# Side-chain swaps in a nanobody designed against a PaaI family thioesterase

Target, a PaaI family thioesterase from Alphaproteobacteria: MITNSDHDFVMQLTELENKNPFELHFGYQLKCWQEDYVRIDVPLKDFHMNMYERPHGGVYTSLLDSVMGLCGFTSSSFEGMRGGLTLSCTINFLAAPQDEILIGEGFRTGGGHTIYFARGTVKDGLGNLLATGTGTFKHRR

Starting nanobody, numbered sequentially along the chain: QVQLQESGGGLVQAGGSLRLSCAASGSLSSSSVWGWYRQAPGKQREFVAISEDPGTTYAGSVKGRFTISRDNAKNTVYLQMNSLEPEDTAVYYCNVEHGNSVYWGQGTQVTVSA

Modelled complex:
Amino acid sequence: MITNSDHDFVMQLTELENKNPFELHFGYQLKCWQEDYVRIDVPLKDFHMNMYERPHGGVYTSLLDSVMGLCGFTSSSFEGMRGGLTLSCTINFLAAPQDEILIGEGFRTGGGHTIYFARGTVKDGLGNLLATGTGTFKHRR
Amino acid sequence: QVQLQESGGGLVQAGGSLRLSCAASGSLSSSSVWGWYRQAPGKQREFVAISEDPGTTYAGSVKGRFTISRDNAKNTVYLQMNSLEPEDTAVYYCNVEHGNSVYWGQGTQVTVSA
């Protein structure tokens, strides 16, 4: 039997995508959502690009906001899973991708019952670091 | 400028243990973030474990079986892998995030036979 932490998170991915209209519209694919860690992949399409055929800075920003905003979840049940409310995000833009996918990862770095802190990265499929983020989030409840 | 070398991989029977090491050349701060990822044949690379200054995070599939630790004085991160299963078979990569850069090792093969 697969453990509840792994299998149950994977089984909820499609339902979460349907509940996030912005992320659904831009083709964000939630690959893992567990306590303190989130992964979202973005297969790049023309509508992600700026006029120089590079991903728009807003794509990196929104991807980092999403992975950091989801990684502070503390509910023990999948029906209680909630994202955090963004209070602040700081983003460093470092490089363009060398392939056609963005991989966003978010990690909870601290906090308490009301506010949590998170760190995030965006890499391409080859492992190159493209952007980093830090942020402060309010737990939803 | 930072070069990483993994070691400690090999062939082990299911239920066995391995300890991976990843040593960095060059200067790193204590605020560096060390990680382990793995990639099985035909699969995407996946998160295994990460070590930050005050804490650690594990993928759910390895929680309770794997332990990440680090020795800042030796610029080395470790992954203790217990209760290995055939599904743990993969190339294991370490990385370190330092400043605005990420550095990857070349990987070490772990093969778990039934």

All structures and effects here come from comparing computed predictions, not from measurements.

## The binder's CDR2 and CDR3

Q: Is swapping isoleucine 50 to valine likely to hurt the interaction with the target?

A: Yes, predicted binding is weaker, so the starting design remains the parent sequence. Ile50, in CDR2, rests against the target's Phe107, and with valine the binder cannot be placed reliably. Valine is one carbon shorter and may not reach the ring as well.

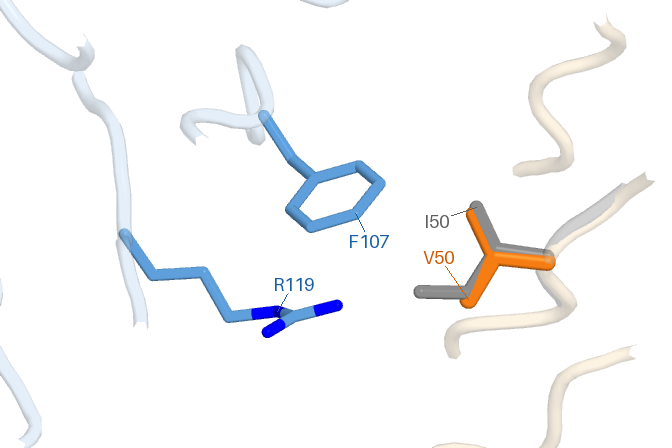
Isoleucine 50 to valine near the target's Phe107 and Arg119, with the old side chain gray, the new one orange and target residues blue. Dashes in these pictures mark polar contacts in a single prediction; the text counts only contacts that most of the models share.

Q: Keep, cut or indifferent: asparagine 95 to tyrosine with glutamate 97 to glutamine?

A: Cut; predicted binding worsens. In CDR3, Asn95 only grazes the target's Lys123, while Glu97 forms salt bridges with its Arg119 and Lys123. The variant's placement is uncertain. Losing the negative charge is a plausible cause, but the bulky tyrosine could also contribute.

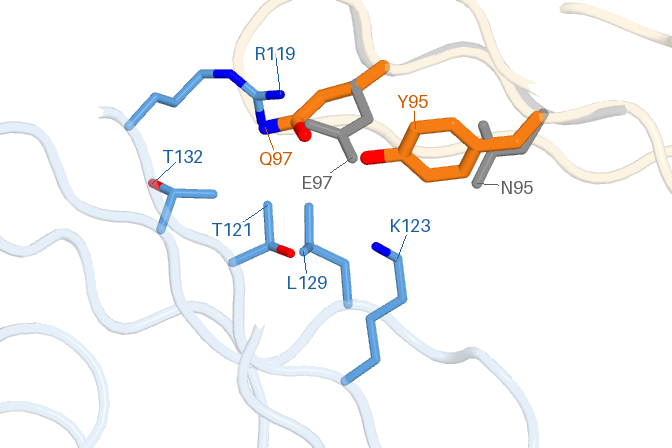
Asparagine 95 to tyrosine and glutamate 97 to glutamine, overlaid on the parent's pose near target Arg119, Thr121 and Lys123.

Q: Would glutamate 97 to threonine with serine 101 to asparagine be worth keeping?

A: No, modelled binding declines. No dependable binding arrangement emerges. Threonine is short and neutral, so it cannot reproduce Glu97's salt bridges. Ser101 merely brushes the target's Leu129, which makes position 97 the likelier cause, though neither swap is isolated.

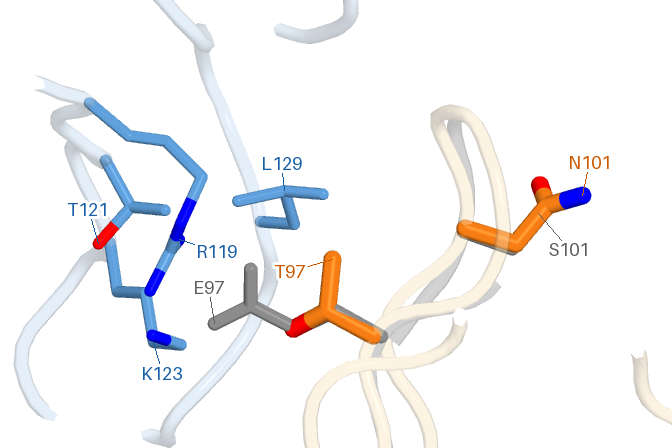
Glutamate 97 to threonine and serine 101 to asparagine, overlaid on the parent's pose near target Arg119, Lys123 and Leu129.

## CDR2 and the surface around the target's Phe107

Q: Does glycine 55 to threonine cost anything in binding?

A: No, it gains predicted binding and joins the parent sequence. Gly55 has no side chain and makes no consistent contact, whereas threonine settles against Thr109 on a target strand. The added packing probably helps, and replacing glycine may also stiffen CDR2.

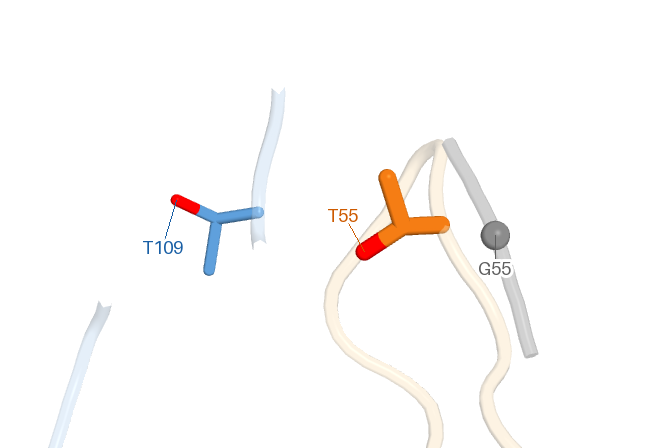
Glycine 55 to threonine beside the target's Thr109.

Q: Does the threonine 57 to isoleucine variant bind more tightly than the parent sequence?

A: Yes, it is predicted to bind much more tightly, and it becomes the new parent. Both side chains lie against the target's Asp36 and Phe107. Isoleucine keeps threonine's branching but trades the hydroxyl for more hydrocarbon, which likely suits the aromatic ring better. The binder's Glu52 also gains packing against the target's Arg119.

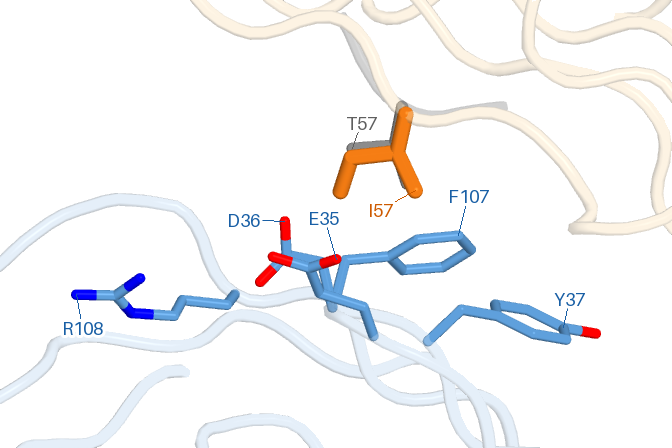
Threonine 57 to isoleucine near the target's Asp36, Tyr37 and Phe107.

Q: Tighter or looser binding after isoleucine 57 to tyrosine?

A: Much looser, by prediction, so Ile57 stays. Where isoleucine fits against the target's Asp36 and Phe107, tyrosine leaves the binder without a well-defined position. Its long, rigid ring is probably too large for the space.

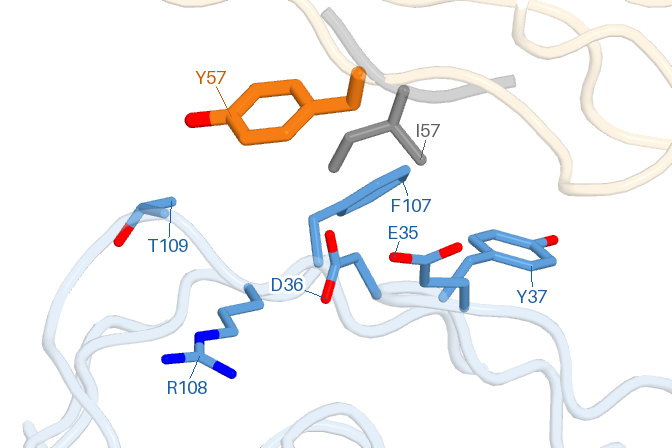
Isoleucine 57 to tyrosine near the target's Asp36, Phe107 and Thr109.

## Contacts on the target's loops

Q: Is isoleucine 57 to threonine, together with valine 102 to alanine, likely to hurt the interaction?

A: No, it is expected to stay about the same, and the parent is unchanged. Thr57 still meets the target's Asp36 and Phe107. In CDR3, Val102 presses on the target's Leu129, while alanine only skims Lys123, Gly127 and Leu129. A salt bridge from binder Lys63 to target Glu35 disappears. Since threonine did much worse than isoleucine at 57 earlier, Ala102 may be offsetting a loss.

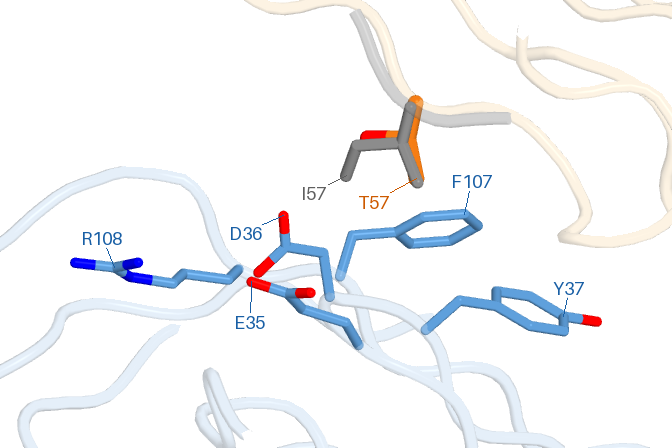
Isoleucine 57 to threonine near the target's Asp36 and Phe107.

Q: What is the call on glutamate 97 to tyrosine with asparagine 100 to alanine?

A: Cut; predicted binding worsens sharply. The complex cannot be modelled with confidence. Tyrosine puts a neutral ring where Glu97 pairs with the target's Arg119 and Lys123, and alanine shortens the side chain that touches its Leu94. Either could matter, but every variant lacking Glu97 has fared worse, which points toward the charge.

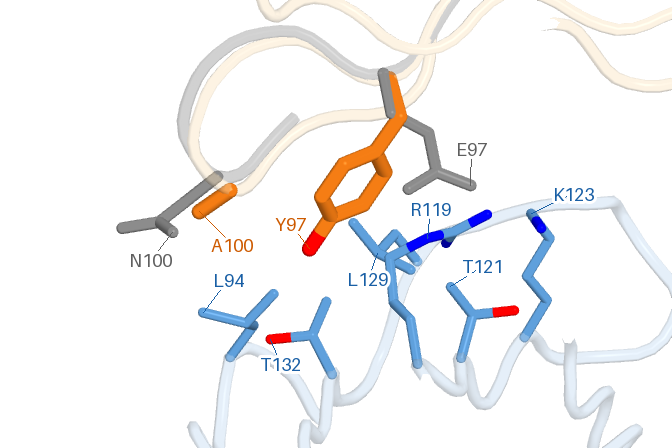
Glutamate 97 to tyrosine and asparagine 100 to alanine, overlaid on the parent's pose near target Leu94, Arg119 and Lys123.

## The edges of the interface

Q: If tyrosine 58 to isoleucine were adopted, would it be worth keeping?

A: No, computed binding declines. This CDR2 residue hydrogen-bonds to the target's Gln34 through the backbone, and that bond survives the swap. The contacts therefore do not explain the loss; tyrosine may help support the binder's local shape.

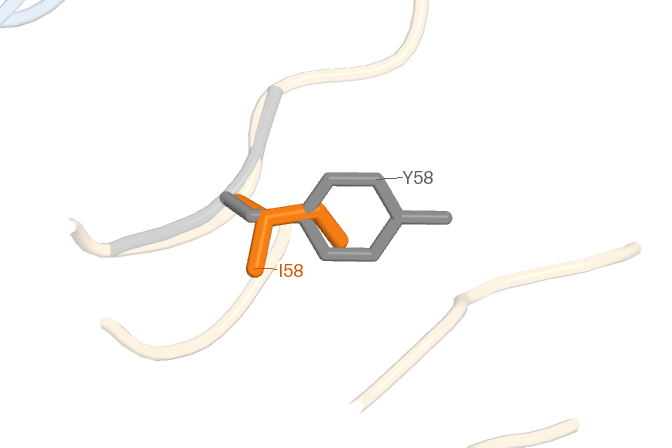
Tyrosine 58 to isoleucine, with no target residue close enough to draw.

Q: Does leucine 28 to isoleucine cost anything?

A: Yes, predicted binding weakens. Neither side chain at this CDR1 position touches the target consistently, so any effect is presumably indirect. Isoleucine branches closer to the backbone and might alter how the loop sits.

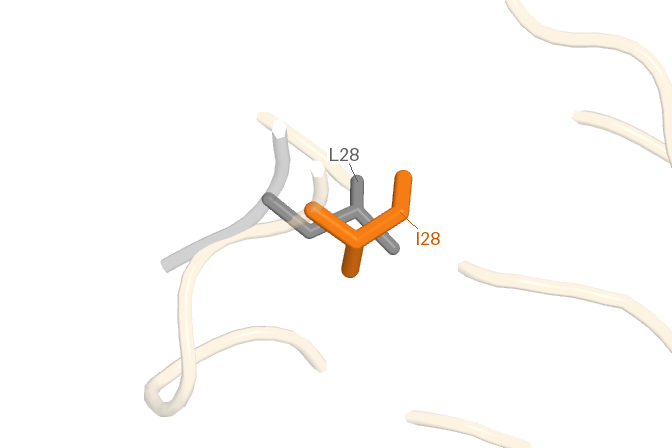
Leucine 28 to isoleucine, with no target residue near enough to appear.

## Near the target's Phe107, Arg119 and neighboring loops

Q: Does a variant combining isoleucine 57 to tyrosine with asparagine 100 to leucine bind more tightly than the parent sequence?

A: No; predicted binding is far weaker. The parent sets Ile57 against the target's Asp36 and Phe107 and Asn100 against its Leu94, but the variant finds no reliable placement. Tyr57 alone caused a similar drop, so this says little about Leu100.

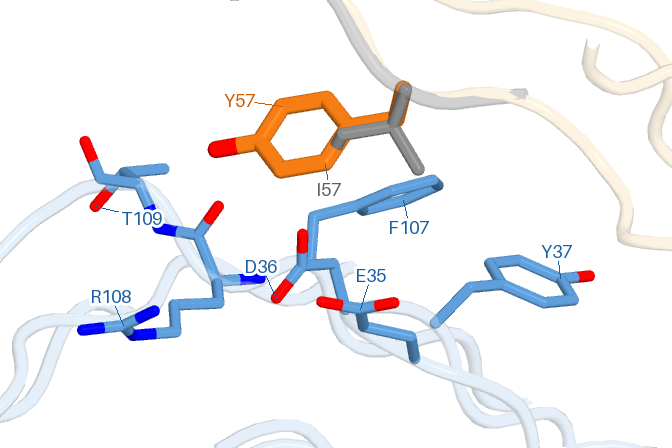
Isoleucine 57 to tyrosine, overlaid on the parent's pose near target Asp36 and Phe107.

Q: Tighter or looser after glutamate 52 to glutamine?

A: Neither, really; modelled binding holds, and the parent keeps Glu52. This CDR2 glutamate lies along the target's Arg119 and forms a salt bridge with it. Glutamine, similar in shape but neutral, makes a hydrogen bond to the arginine instead. A polar partner appears to be enough here.

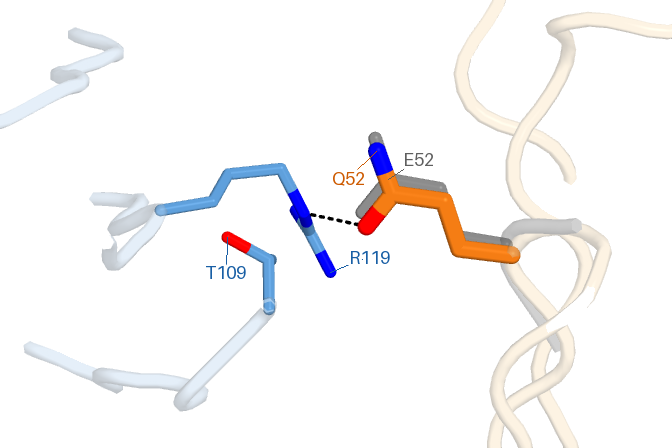
Glutamate 52 to glutamine beside the target's Thr109 and Arg119.

Q: Would glutamate 52 to glutamine plus valine 102 to alanine hurt the interaction?

A: No, the pair is predicted to help, and both swaps enter the parent sequence. Gln52 gives up the salt bridge and only grazes the target's Thr109 and Arg119. Ala102 exchanges valine's packing on Leu129 for light contact with the target's Lys123, Gly127 and Leu129, and the bridge from binder Lys63 to target Glu35 is again lost.

Since Gln52 alone changed little, the gain points to Ala102, at least in this pairing. Lighter contacts do not readily explain it, though a smaller side chain may let CDR3 settle more comfortably.

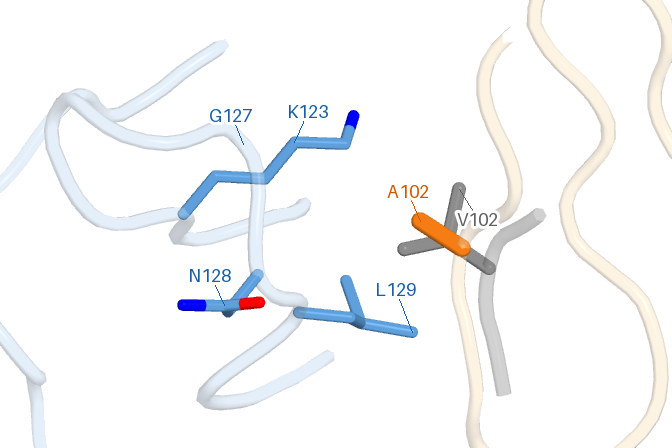
Valine 102 to alanine near the target's Lys123, Gly127 and Leu129.

Q: Keep, cut or indifferent: isoleucine 50 to proline?

A: Cut; predicted binding falls steeply. Ile50 contacts the target's Phe107, and with proline the binder's position becomes uncertain. Like valine, proline has less reach than isoleucine. It also lacks a backbone NH and may distort the binder's strand.

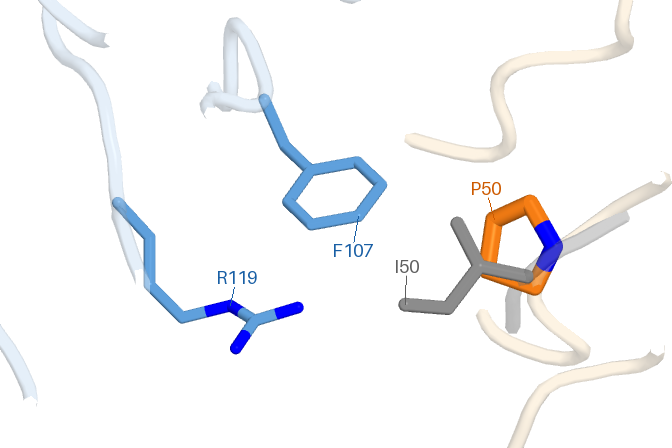
Isoleucine 50 to proline, overlaid on the parent's pose near target Phe107 and Arg119.

Q: Would valine 33 to histidine be worth adopting?

A: No, expected binding declines greatly. Val33, in CDR1, nestles against the target's Arg119, whereas the histidine variant yields no trustworthy complex. A larger, polar ring may crowd the arginine and disturb its pairing with the binder's Glu97.

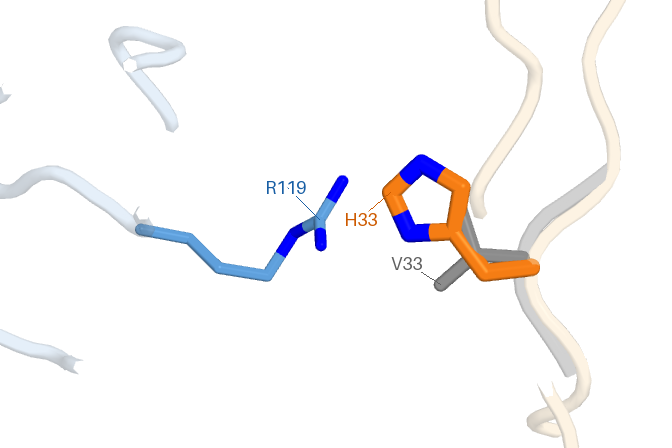
Valine 33 to histidine, overlaid on the parent's pose beside target Arg119.

Q: Does glutamine 52 to isoleucine cost us any binding?

A: Yes, a great deal in the prediction. Although Gln52 touches the target's Thr109 and Arg119 only lightly, isoleucine leaves the binder without a settled placement. Glutamate and glutamine are both accepted, so the position seems to need a flexible polar side chain beside the arginine.

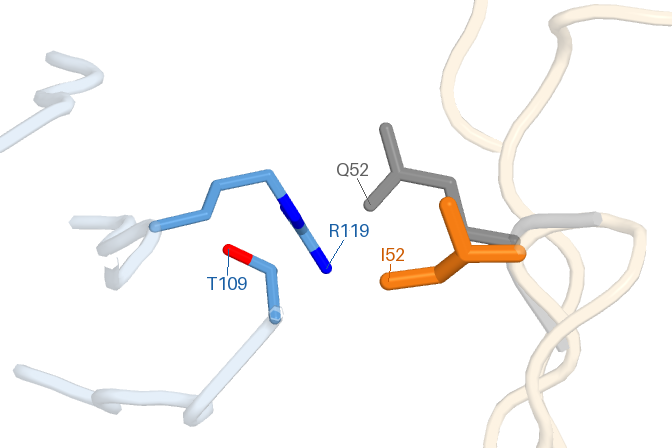
Glutamine 52 to isoleucine, overlaid on the parent's pose near target Thr109 and Arg119.

Q: Does the variant with glycine 99 to asparagine and asparagine 100 to leucine bind more tightly than the parent sequence?

A: No, predicted binding is essentially unchanged, and neither swap is kept. CDR3 position 99 makes no lasting contact either way, and Leu100 rests on the target's Leu94 as asparagine does. In this pairing, a more hydrophobic side chain brings no evident advantage.

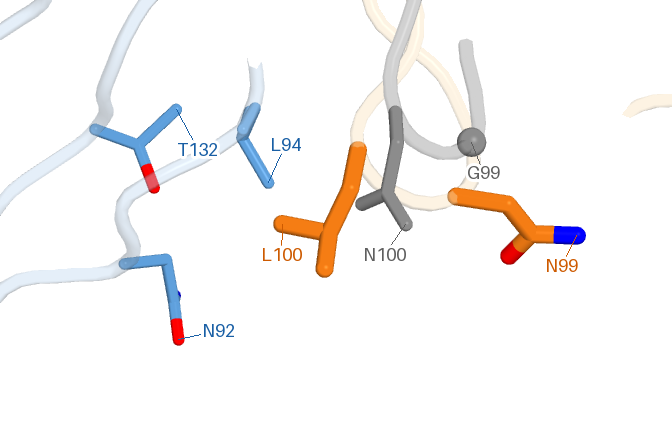
Glycine 99 to asparagine and asparagine 100 to leucine near the target's Asn92, Leu94 and Thr132.

## What the target wants from a binder

The best design carries glutamate 52 to glutamine, glycine 55 to threonine, threonine 57 to isoleucine and valine 102 to alanine. Its interface is modelled with confidence, and it is predicted to bind far better than the starting design.

Final sequence: QVQLQESGGGLVQAGGSLRLSCAASGSLSSSSVWGWYRQAPGKQREFVAISQDPTTIYAGSVKGRFTISRDNAKNTVYLQMNSLEPEDTAVYYCNVEHGNSAYWGQGTQVTVSA

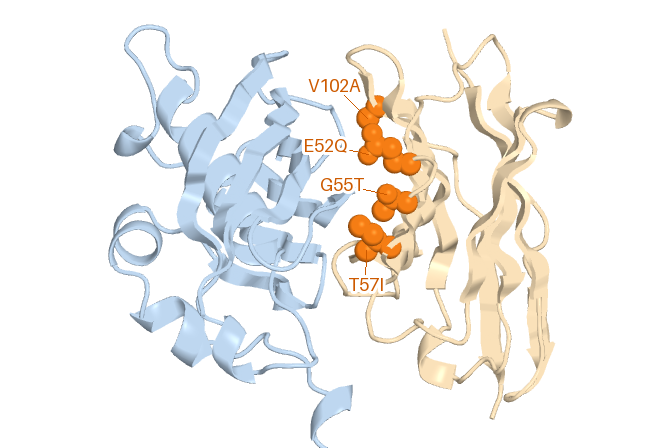
The whole final complex, with the target pale blue, the binder pale orange and side chains that differ from the start as orange spheres.

The predictions favor medium-sized, branched hydrocarbon side chains against the target's Phe107, supplied by binder Ile50 and Ile57. Around the target's Arg119 and Lys123, they favor a compact Val33, a polar residue at 52 and a negative charge at 97, although Glu97 was only ever replaced alongside another swap. Threonine is preferred to glycine at 55, and alanine appears to suit 102. Position 100, against the target's Leu94, seems to accept asparagine or leucine.

Framework residues that were never varied carry much of the remaining interface. Binder Tyr37 hydrogen-bonds to target Glu105, Phe47 lies against target Tyr37 and Phe107, and Trp104 meets target Lys123 and Gly127. Backbone hydrogen bonds link binder Arg45 to target Arg39, and binder Gly60, along with CDR2's Tyr58, to target Gln34.

The predictions argue against bulky rings at 33 or 57, valine or proline at 50, isoleucine at 52 and removing the charge at 97. They also favor leaving Leu28 and Tyr58 in place, even though direct contacts do not show why.